# Nanobody variants against a Paenibacillus helix-turn-helix regulator

The target is a helix-turn-helix transcriptional regulator from Paenibacillus.

Target sequence, possibly a single domain: MNNNDDKGYTGVRIKEARELKRLAQEQVAVLVDTSVRHYQRIEAGQDIPNVILALEICRVLEIDPRDVEEWQDSSKRPRRRRSLE

Starting nanobody, numbered sequentially along the chain: QVQLQESGGGLVQAGGSLRLSCAASEHDSSTRAVGWFRQAPGKEREFVAAISVRHGNAYYADSVKGRFTISRDNAKRTQYLQMSSLKPEDTAVYYCAAREVGATGSLDEFFSYWGQGTQVTVSS

Predicted structure:
């Protein structure tokens, strides 16, 4: 398992998936028909997209929406950050 | 099924301008983005520009940034590519394309509907 940093779990970050596809944020925003700023906030975990937009992002990036770290409950983020305990 | 028809291609001298148009045959509310690609002889087809249908943001290939402008008139279901400061390396067949909700494809081919292409030739 060499994609997604191989950190011992299946989580994926939107930014890493996009960079693997060699797509700019502006390209993804155009492809899924959202503003660049809204996409940037989604990628940063600051906005949660509606289900239609979330699925479109995942189709473009070829990722499973259930694995997207940015869309987990914020109380669950420590599973990716357990080394900070 | 949506059909796309390009127009406006032709022969132009280097430094000149040309405007391409692409009209869709019918409305399709599932269309998310429309754009332009080009293919020069002996080369792979490459992305030129795209614009999102509802939000109107545009993205350009680095090779055309600052010289080309994409726009769309949603009421006419038509996108335009205004090309300025044309160079001989811009010579290609230009294709318009549309991406629909739910479309799947390879990394570089997210667009599901394509026009037949229009030739642009830039002479030095």
């Amino acid at each position: 398992m060499n994609n997604n940093d191989d950190k011992g779990y299946t989580g994926v970050r939107i930014k890493e998936a996009r960079e693997l596809k060699r797509l700019a944020q502006e390209q993804v925003a155009v492809l899924v028909d959202t503003s660049v700023r809204h996409y940037q906030r989604i990628e940063a975990g600051q906005d949660i997209p509606n289900v239609i937009l979330a699925l479109e992002i995942c189709r473009v990036l070829e990722i499973d929406p259930r694995d997207v770290e940015e869309w987990q409950d914020s109380s669950k983020r420590p599973r990716r950050r357990r080394s900070l305990e | 099924q949506v059909q796309l028809q390009e127009s406006g291609g032709g022969l132009v001298q280097a430094g000149g301008s040309l405007r391409l148009s692409c009209a869709a045959s019918e409305h399709d509310s599932s269309t998310r983005a429309v754009g332009w690609f080009r293919q020069a002889p002996g080369k792979e087809r490459e992305f030129v520009a795209a614009i999102s249908v509802r939000h109107g943001n545009a993205y350009y290939a680095d090779s055309v940034k600052g010289r080309f402008t994409i726009s769309r008139d949603n009421a006419k279901r038509t996108q335009y590519l205004q090309m300025s400061s044309l160079k001989p390396e811009d010579t290609a067949v230009y294709y318009c394309a549309a991406r629909e909700v739910g479309a799947t494809g390879s990394l570089d081919e997210f667009f599901s509907y394509w026009g037949q292409g229009t030739q642009v030739t830039v002479s030095s």

All structures and binding effects described here are computed, and none is measured.

## 1. R99I + G102P + G105R

In the nanobody's CDR3, Arg99 forms a salt bridge with target Glu56, rests against target Leu31 and hydrogen-bonds to that leucine's backbone. The Gly102 backbone hydrogen-bonds to target Glu56, and Gly105 grazes target Glu62.

Predicted affinity is much lower, so the starting design remains the parent. No reliable pose emerges. Isoleucine cannot form the salt bridge and proline has no backbone NH, so either could undermine the hold on target Glu56.

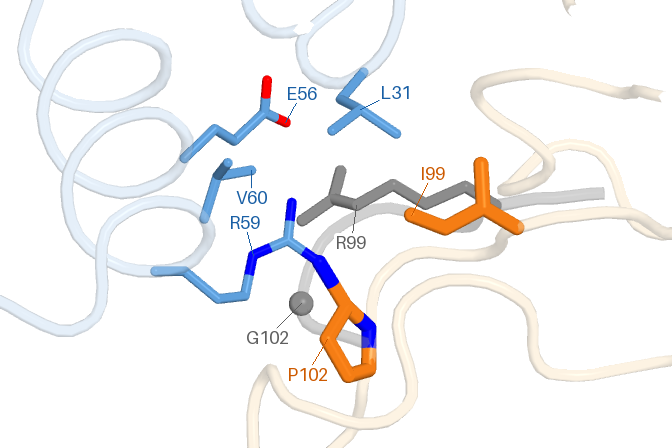
R99I and G102P near target Leu31, Glu56, Arg59 and Val60, with old side chains gray, new ones orange and target residues blue. The close-ups each come from a single predicted structure, whose polar contacts are dashed; the text goes by what most predictions agree on, which may be fewer bonds.

## 2. A33W + V53H

Ala33 in CDR1 sits against target Val30, while Val53 in CDR2 only brushes target Asp33.

This variant is predicted to bind far worse and cannot be placed with confidence. Tryptophan may be too large for a space that suits a methyl group, though the histidine could also contribute.

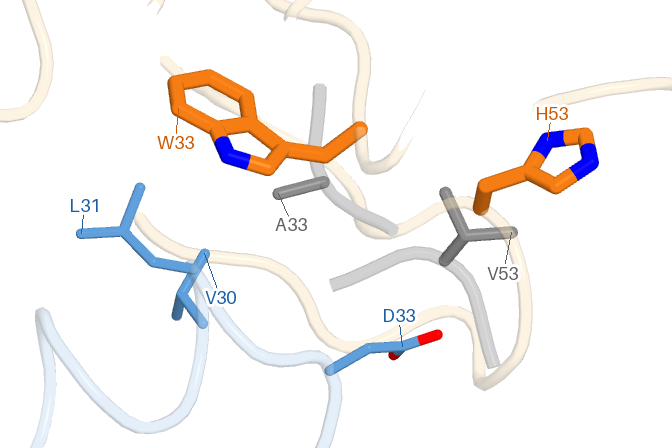
A33W and V53H beside target Val30, Leu31 and Asp33.

## 3. A33L + L107R

Ala33, the neighbor of target Val30, now becomes leucine. Leu107 in CDR3 has only a marginal contact with target Leu23.

Predicted affinity decreases sharply, and the binding mode is uncertain. Both larger residues at binder position 33 accompany heavy losses, which suggests limited room, but neither is tested alone.

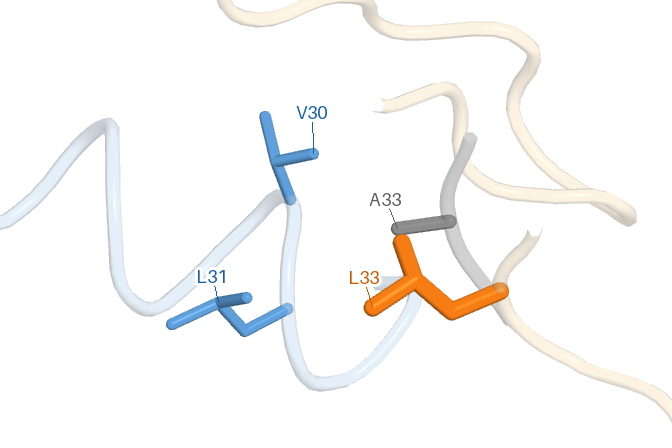
A33L with target Val30 and Leu31.

## 4. R32Q + S52V + G102H

Arg32 in CDR1 lies against target Asp33, and Ser52 in CDR2 touches target Val30 and Asp33. Gly102 supplies its backbone hydrogen bond to target Glu56.

The result is a much lower predicted affinity, with no dependable pose. Possible causes include lost positive charge near the aspartate and crowding where serine and glycine fit.

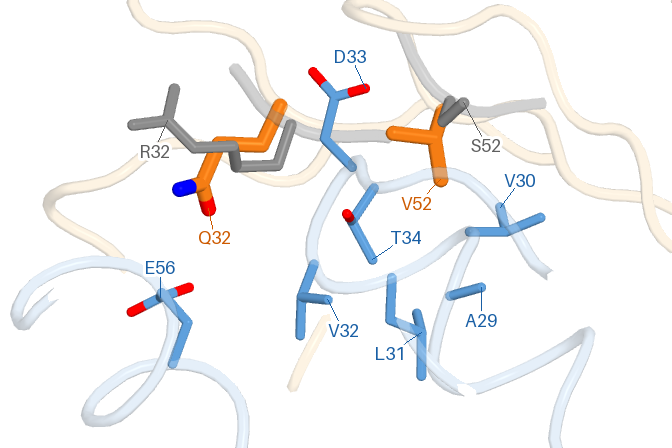
R32Q and S52V overlaid on the parent's pose, along target Ala29 to Thr34 and Glu56.

## 5. N57S + R99L

Asn57 in CDR2 hydrogen-bonds to the backbone of target Thr34, and Arg99 links target Leu31 and Glu56.

Binding is predicted to be far worse, and the complex is too uncertain to interpret. Like isoleucine, leucine offers neither arginine's charge nor its side-chain hydrogen bonds, a plausible cause shared with variant 1. Serine may also be too short to reach the target backbone.

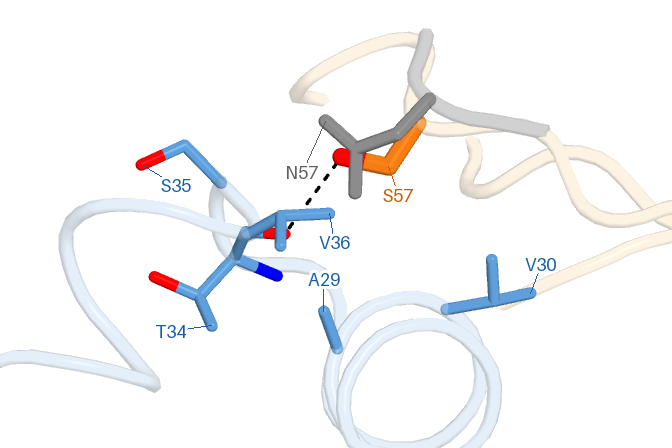
N57S near target Ala29, Val30, Thr34, Ser35 and Val36.

## 6. R54T + H55Y

Arg54 and His55 in CDR2 both contact target Asp33 and hydrogen-bond to it through their backbones. His55 also bonds to the aspartate's backbone and touches target Thr34.

Predicted affinity increases, and this variant becomes the parent. The binder's backbone keeps its bonds to target Asp33, and Thr54 adds a side-chain hydrogen bond to that residue. Tyr55 gives up histidine's bond to the target backbone but extends along target Asp33, Thr34 and Ser35. A short hydroxyl side chain suits a nearby carboxylate, and a larger ring covers more surface, so either replacement may help.

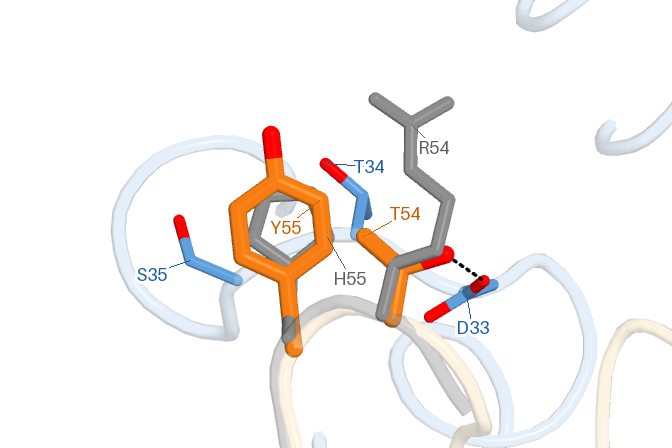
R54T and H55Y against target Asp33, Thr34 and Ser35.

## 7. S52N + G105K

Ser52 is tucked against target Val30 and Asp33. In this parent, Gly105 skims target Lys21 and Glu62.

The variant is predicted to bind worse and is set aside. Asn52 keeps serine's contacts and hydrogen-bonds to the backbone of target Ala29 and Thr34, while binder Val53 gains a backbone bond to target Asp33. Lys105 finds no stable partner. The added hydrogen bonds leave the decrease unexplained.

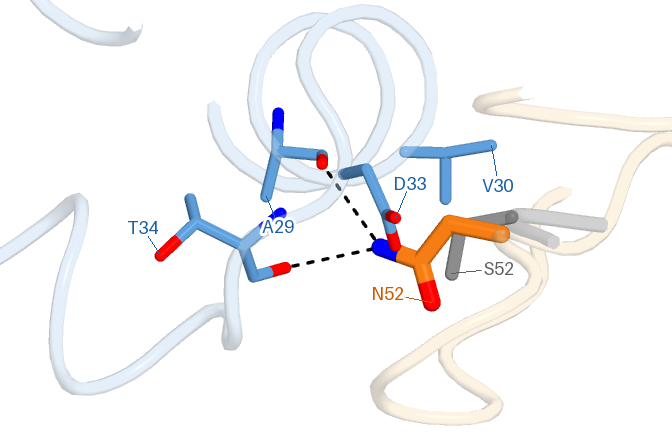
S52N among target Ala29, Val30, Asp33 and Thr34.

## 8. N57V + G105R + D108R

Asn57 bonds to the backbone of target Thr34. In CDR3, Gly105 lightly touches target Lys21 and Glu62, and Asp108 has no lasting contact.

Predicted affinity is higher, and all three replacements carry forward. Val57 trades the hydrogen bond for nonpolar contact with target Val30 and Val36. Arg105 lies against target Glu62 and forms a salt bridge, while Arg108 has no steady partner. Hydrophobic packing and charge pairing are both plausible sources of the gain. G105R also appears in variant 1, which suggests that its companions account for that loss.

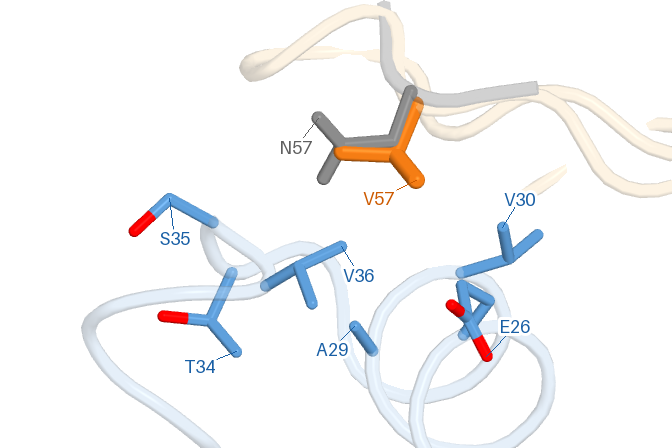
N57V with target Glu26, Ala29, Val30 and Thr34 to Val36.

## 9. V101L + F111Y

Both residues belong to CDR3, where Val101 meets target Glu56 and Phe111 meets target Leu31.

This variant is predicted to bind better and takes over as the parent. Leu101 and Tyr111 keep the same partners. These conservative replacements may refine the fit, but the contacts show no clear cause.

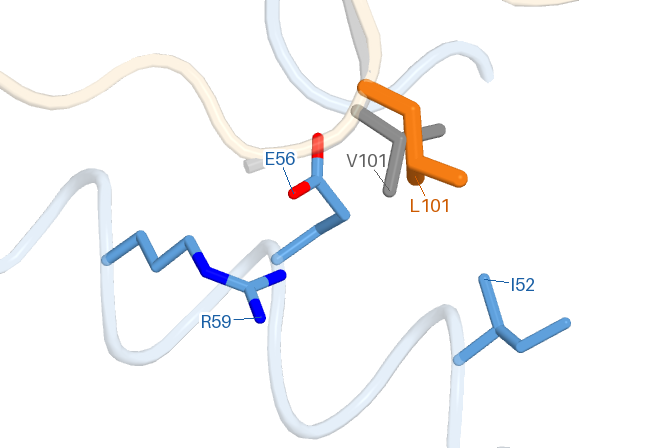
V101L near target Ile52, Glu56 and Arg59.

## 10. R32K + F110T + Y111W

Arg32 contacts target Asp33. Phe110 in CDR3 spans target Leu31 and Val60, and Tyr111 shares the contact with that leucine.

Predicted affinity decreases greatly. Lys32 and Trp111 retain their partners, but Thr110 scarcely reaches target Leu31. Binder Leu101 gains target Ile52, while Tyr59 loses target Glu26 and Arg105 loses its packing and salt bridge with target Glu62. Removing the ring from a hydrophobic patch is a likely contributor, though the effects are not separated.

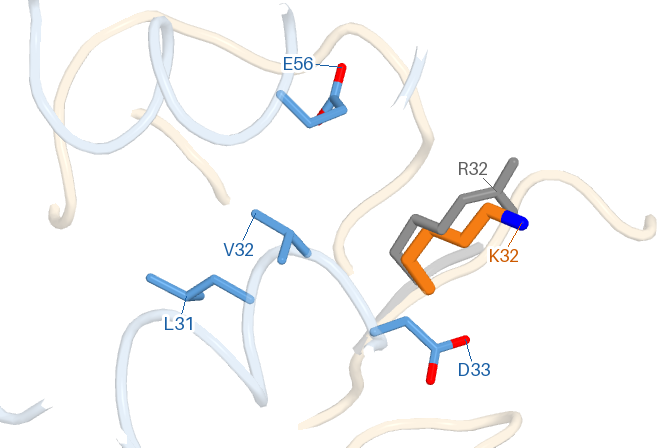
R32K beside target Leu31, Val32, Asp33 and Glu56.

## 11. S29P + E100L

Neither Ser29 in CDR1 nor Glu100 in CDR3 touches the target consistently.

Predicted affinity is about the same, and the parent is kept. Pro29 and Leu100 also lack steady contacts, which probably explains why such different chemistry is tolerated.

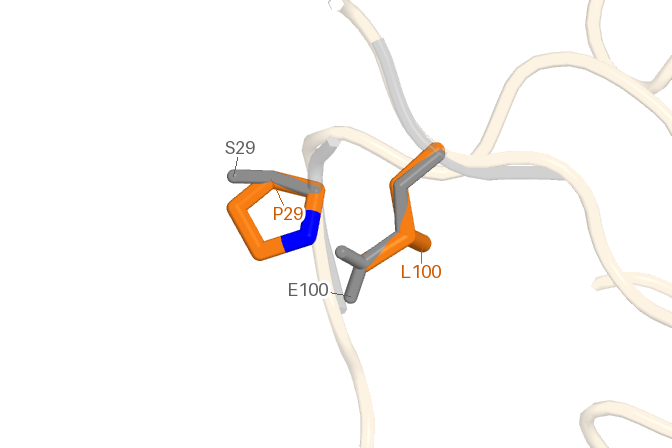
S29P and E100L, with no target residue close enough to draw.

## 12. Y59S + T104I + F110G

Tyr59 in CDR2 covers target Ala24, Glu26 and Gln27. Thr104 in CDR3 grazes target Arg59, and Phe110 rests on target Leu31 and Val60.

The prediction is for far worse binding. Ser59 only brushes target Gln27 and Val30, and neither Ile104 nor Gly110 holds a contact. Losing both aromatic rings probably strips away too much packing against the target's helices.

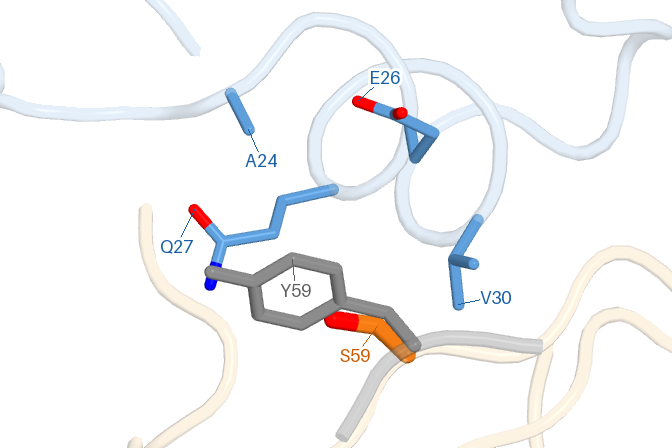
Y59S with target Ala24, Glu26, Gln27 and Val30.

## 13. R32Q + Y55T

Arg32 and Tyr55 both touch target Asp33. The tyrosine also bonds to it through the binder backbone and covers target Thr34 and Ser35.

Predicted affinity is far lower, with no trustworthy pose. R32Q again accompanies a large loss, consistent with a role for positive charge here, but threonine would also cover less surface than tyrosine.

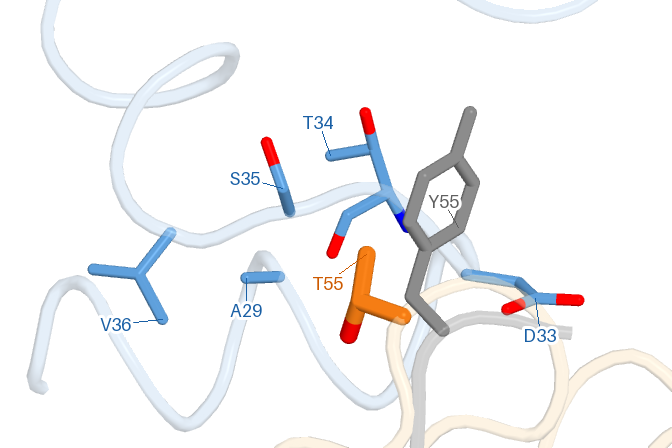
Y55T superimposed on the parent's pose, near target Ala29 and Asp33 to Val36.

## 14. I51Y + F110Q

Ile51 in CDR2 makes only glancing contact with target Val30, whereas Phe110 lies across target Leu31 and Val60.

A large decrease in predicted affinity follows, and the nanobody's placement is unresolved. Polar glutamine is probably a poor match for this nonpolar patch. Tyrosine at position 51 could also disturb the base of CDR2.

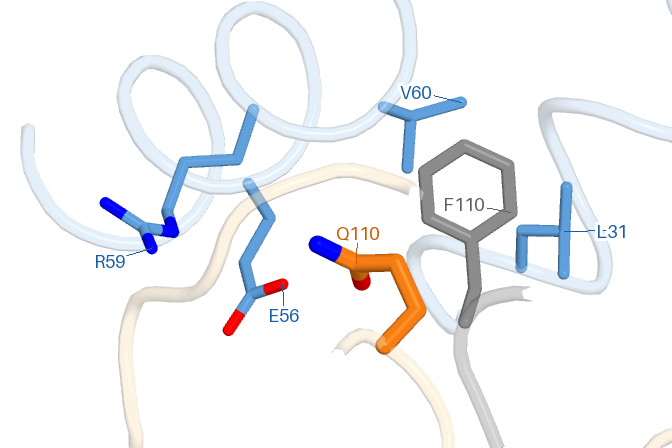
F110Q near target Leu31, Glu56, Arg59 and Val60.

## 15. Y55H + V57N

These replacements restore starting residues. Tyr55 runs along target Asp33 to Ser35, and Val57 touches target Val30 and Val36.

The variant is predicted to bind worse. His55 and Asn57 recover their hydrogen bonds to the target backbone, but position 55 loses its packing against target Asp33 and position 57 leaves the valines. Packing seems more valuable here than those bonds, although the share of each position is unknown.

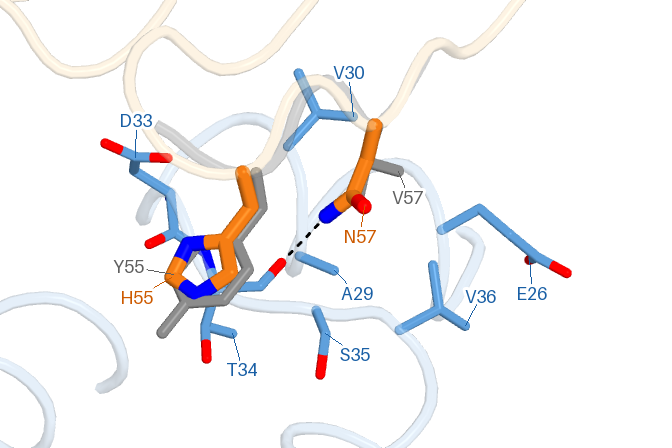
Y55H and V57N with target Glu26, Ala29, Val30 and Asp33 to Val36.

## 16. V53D + L101W + G102R

Val53 sits just within reach of target Asp33. Leu101 leans on target Glu56, to which the Gly102 backbone hydrogen-bonds.

Predicted affinity decreases steeply, leaving no convincing pose. Asp53 could repel the target aspartate, and the bulky residues could distort CDR3. Every variant replacing Gly102 fares poorly, though always alongside other changes.

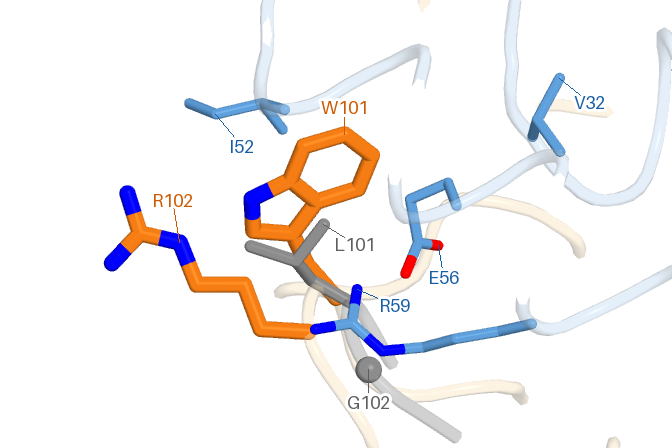
L101W and G102R laid over the parent's pose, near target Val32, Ile52, Glu56 and Arg59.

## 17. R32M + V53F + L101N

Arg32 rests against target Asp33, which Val53 only skims, and Leu101 contacts target Glu56.

Here predicted affinity is much lower. Met32 touches target Val32, Asp33 and Glu56, Phe53 remains peripheral, and Asn101 still meets target Glu56. Binder Arg105 loses its packing and salt bridge with target Glu62. That loss and the missing charge at position 32 may outweigh methionine's broader contact.

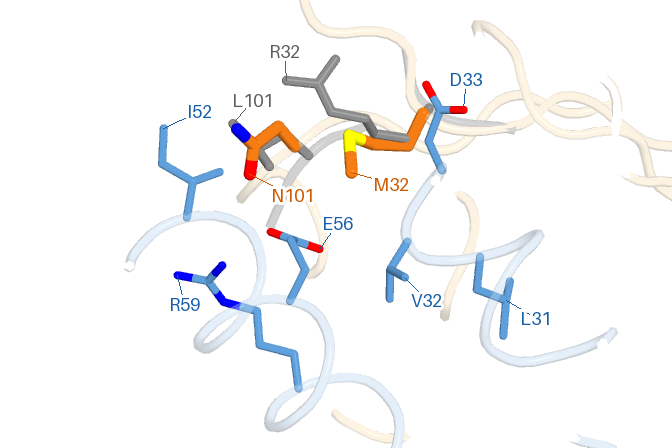
R32M and L101N among target Leu31 to Asp33, Ile52, Glu56 and Arg59.

## 18. S52Y + F110W

Ser52 fits against target Val30 and Asp33, and Phe110 against target Leu31 and Val60.

The variant is predicted to bind much worse, and no clear binding mode appears. Tyrosine may overfill the serine site, in line with the milder loss in the variant carrying asparagine there. Whether tryptophan alone would fit at position 110 remains open.

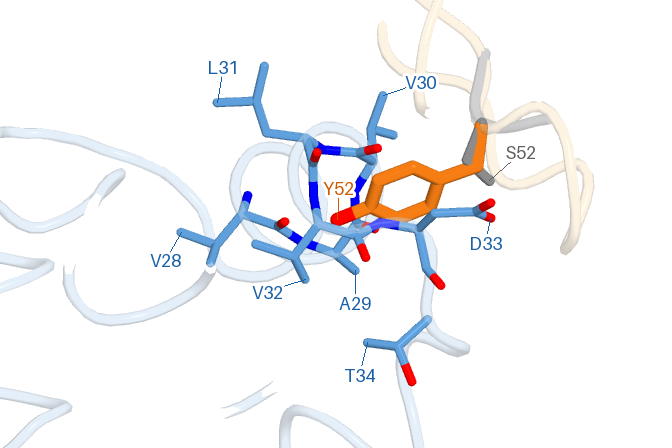
S52Y overlaid on the parent's pose, beside target Val28 to Thr34.

## The final design and what the predictions favor

Variant 9 is the best overall, carrying R54T + H55Y + N57V + V101L + G105R + D108R + F111Y. Its predicted affinity is much higher than the starting design's, and its interface is modelled with moderate confidence.

Final sequence: QVQLQESGGGLVQAGGSLRLSCAASEHDSSTRAVGWFRQAPGKEREFVAAISVTYGVAYYADSVKGRFTISRDNAKRTQYLQMSSLKPEDTAVYYCAARELGATRSLREFYSYWGQGTQVTVSS

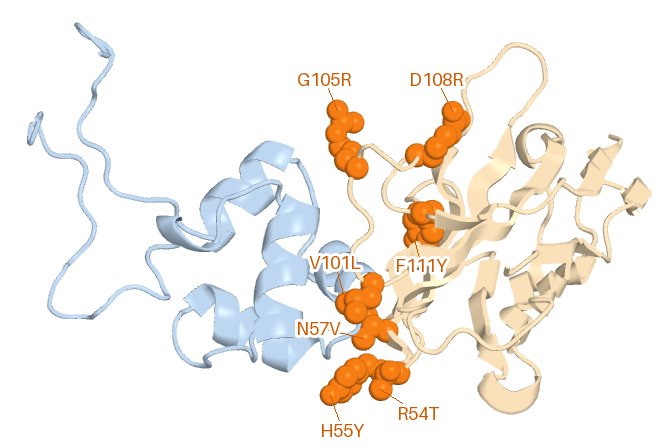
The final complex, with the target pale blue, the nanobody pale orange and side chains that differ from the start as orange spheres.

Because every variant combines replacements, preferences at single positions are inferences. Around target Asp33, the predictions favor a binder with arginine at 32, a small hydrogen-bonding residue such as threonine at 54, and tyrosine at 55. They also favor arginines at binder positions 99 and 105, paired with target Glu56 and Glu62 respectively, with the binder's Leu101 and Gly102 backbone supporting the Glu56 contact.

The target's nonpolar surfaces appear to prefer matching side chains: valine at binder position 57 for target Val30 and Val36, phenylalanine at 110 for target Leu31 and Val60, and an aromatic residue such as tyrosine at 111. Binder Tyr59 extends the packing across target Ala24, Glu26 and Gln27.

The predictions argue against added bulk at binder positions 33, 52 and 102, neutral residues at 32 and 99, and small or polar substitutes for the rings at 59 and 110. Extra hydrogen bonds alone are no assurance of higher predicted affinity, especially when they displace hydrophobic packing.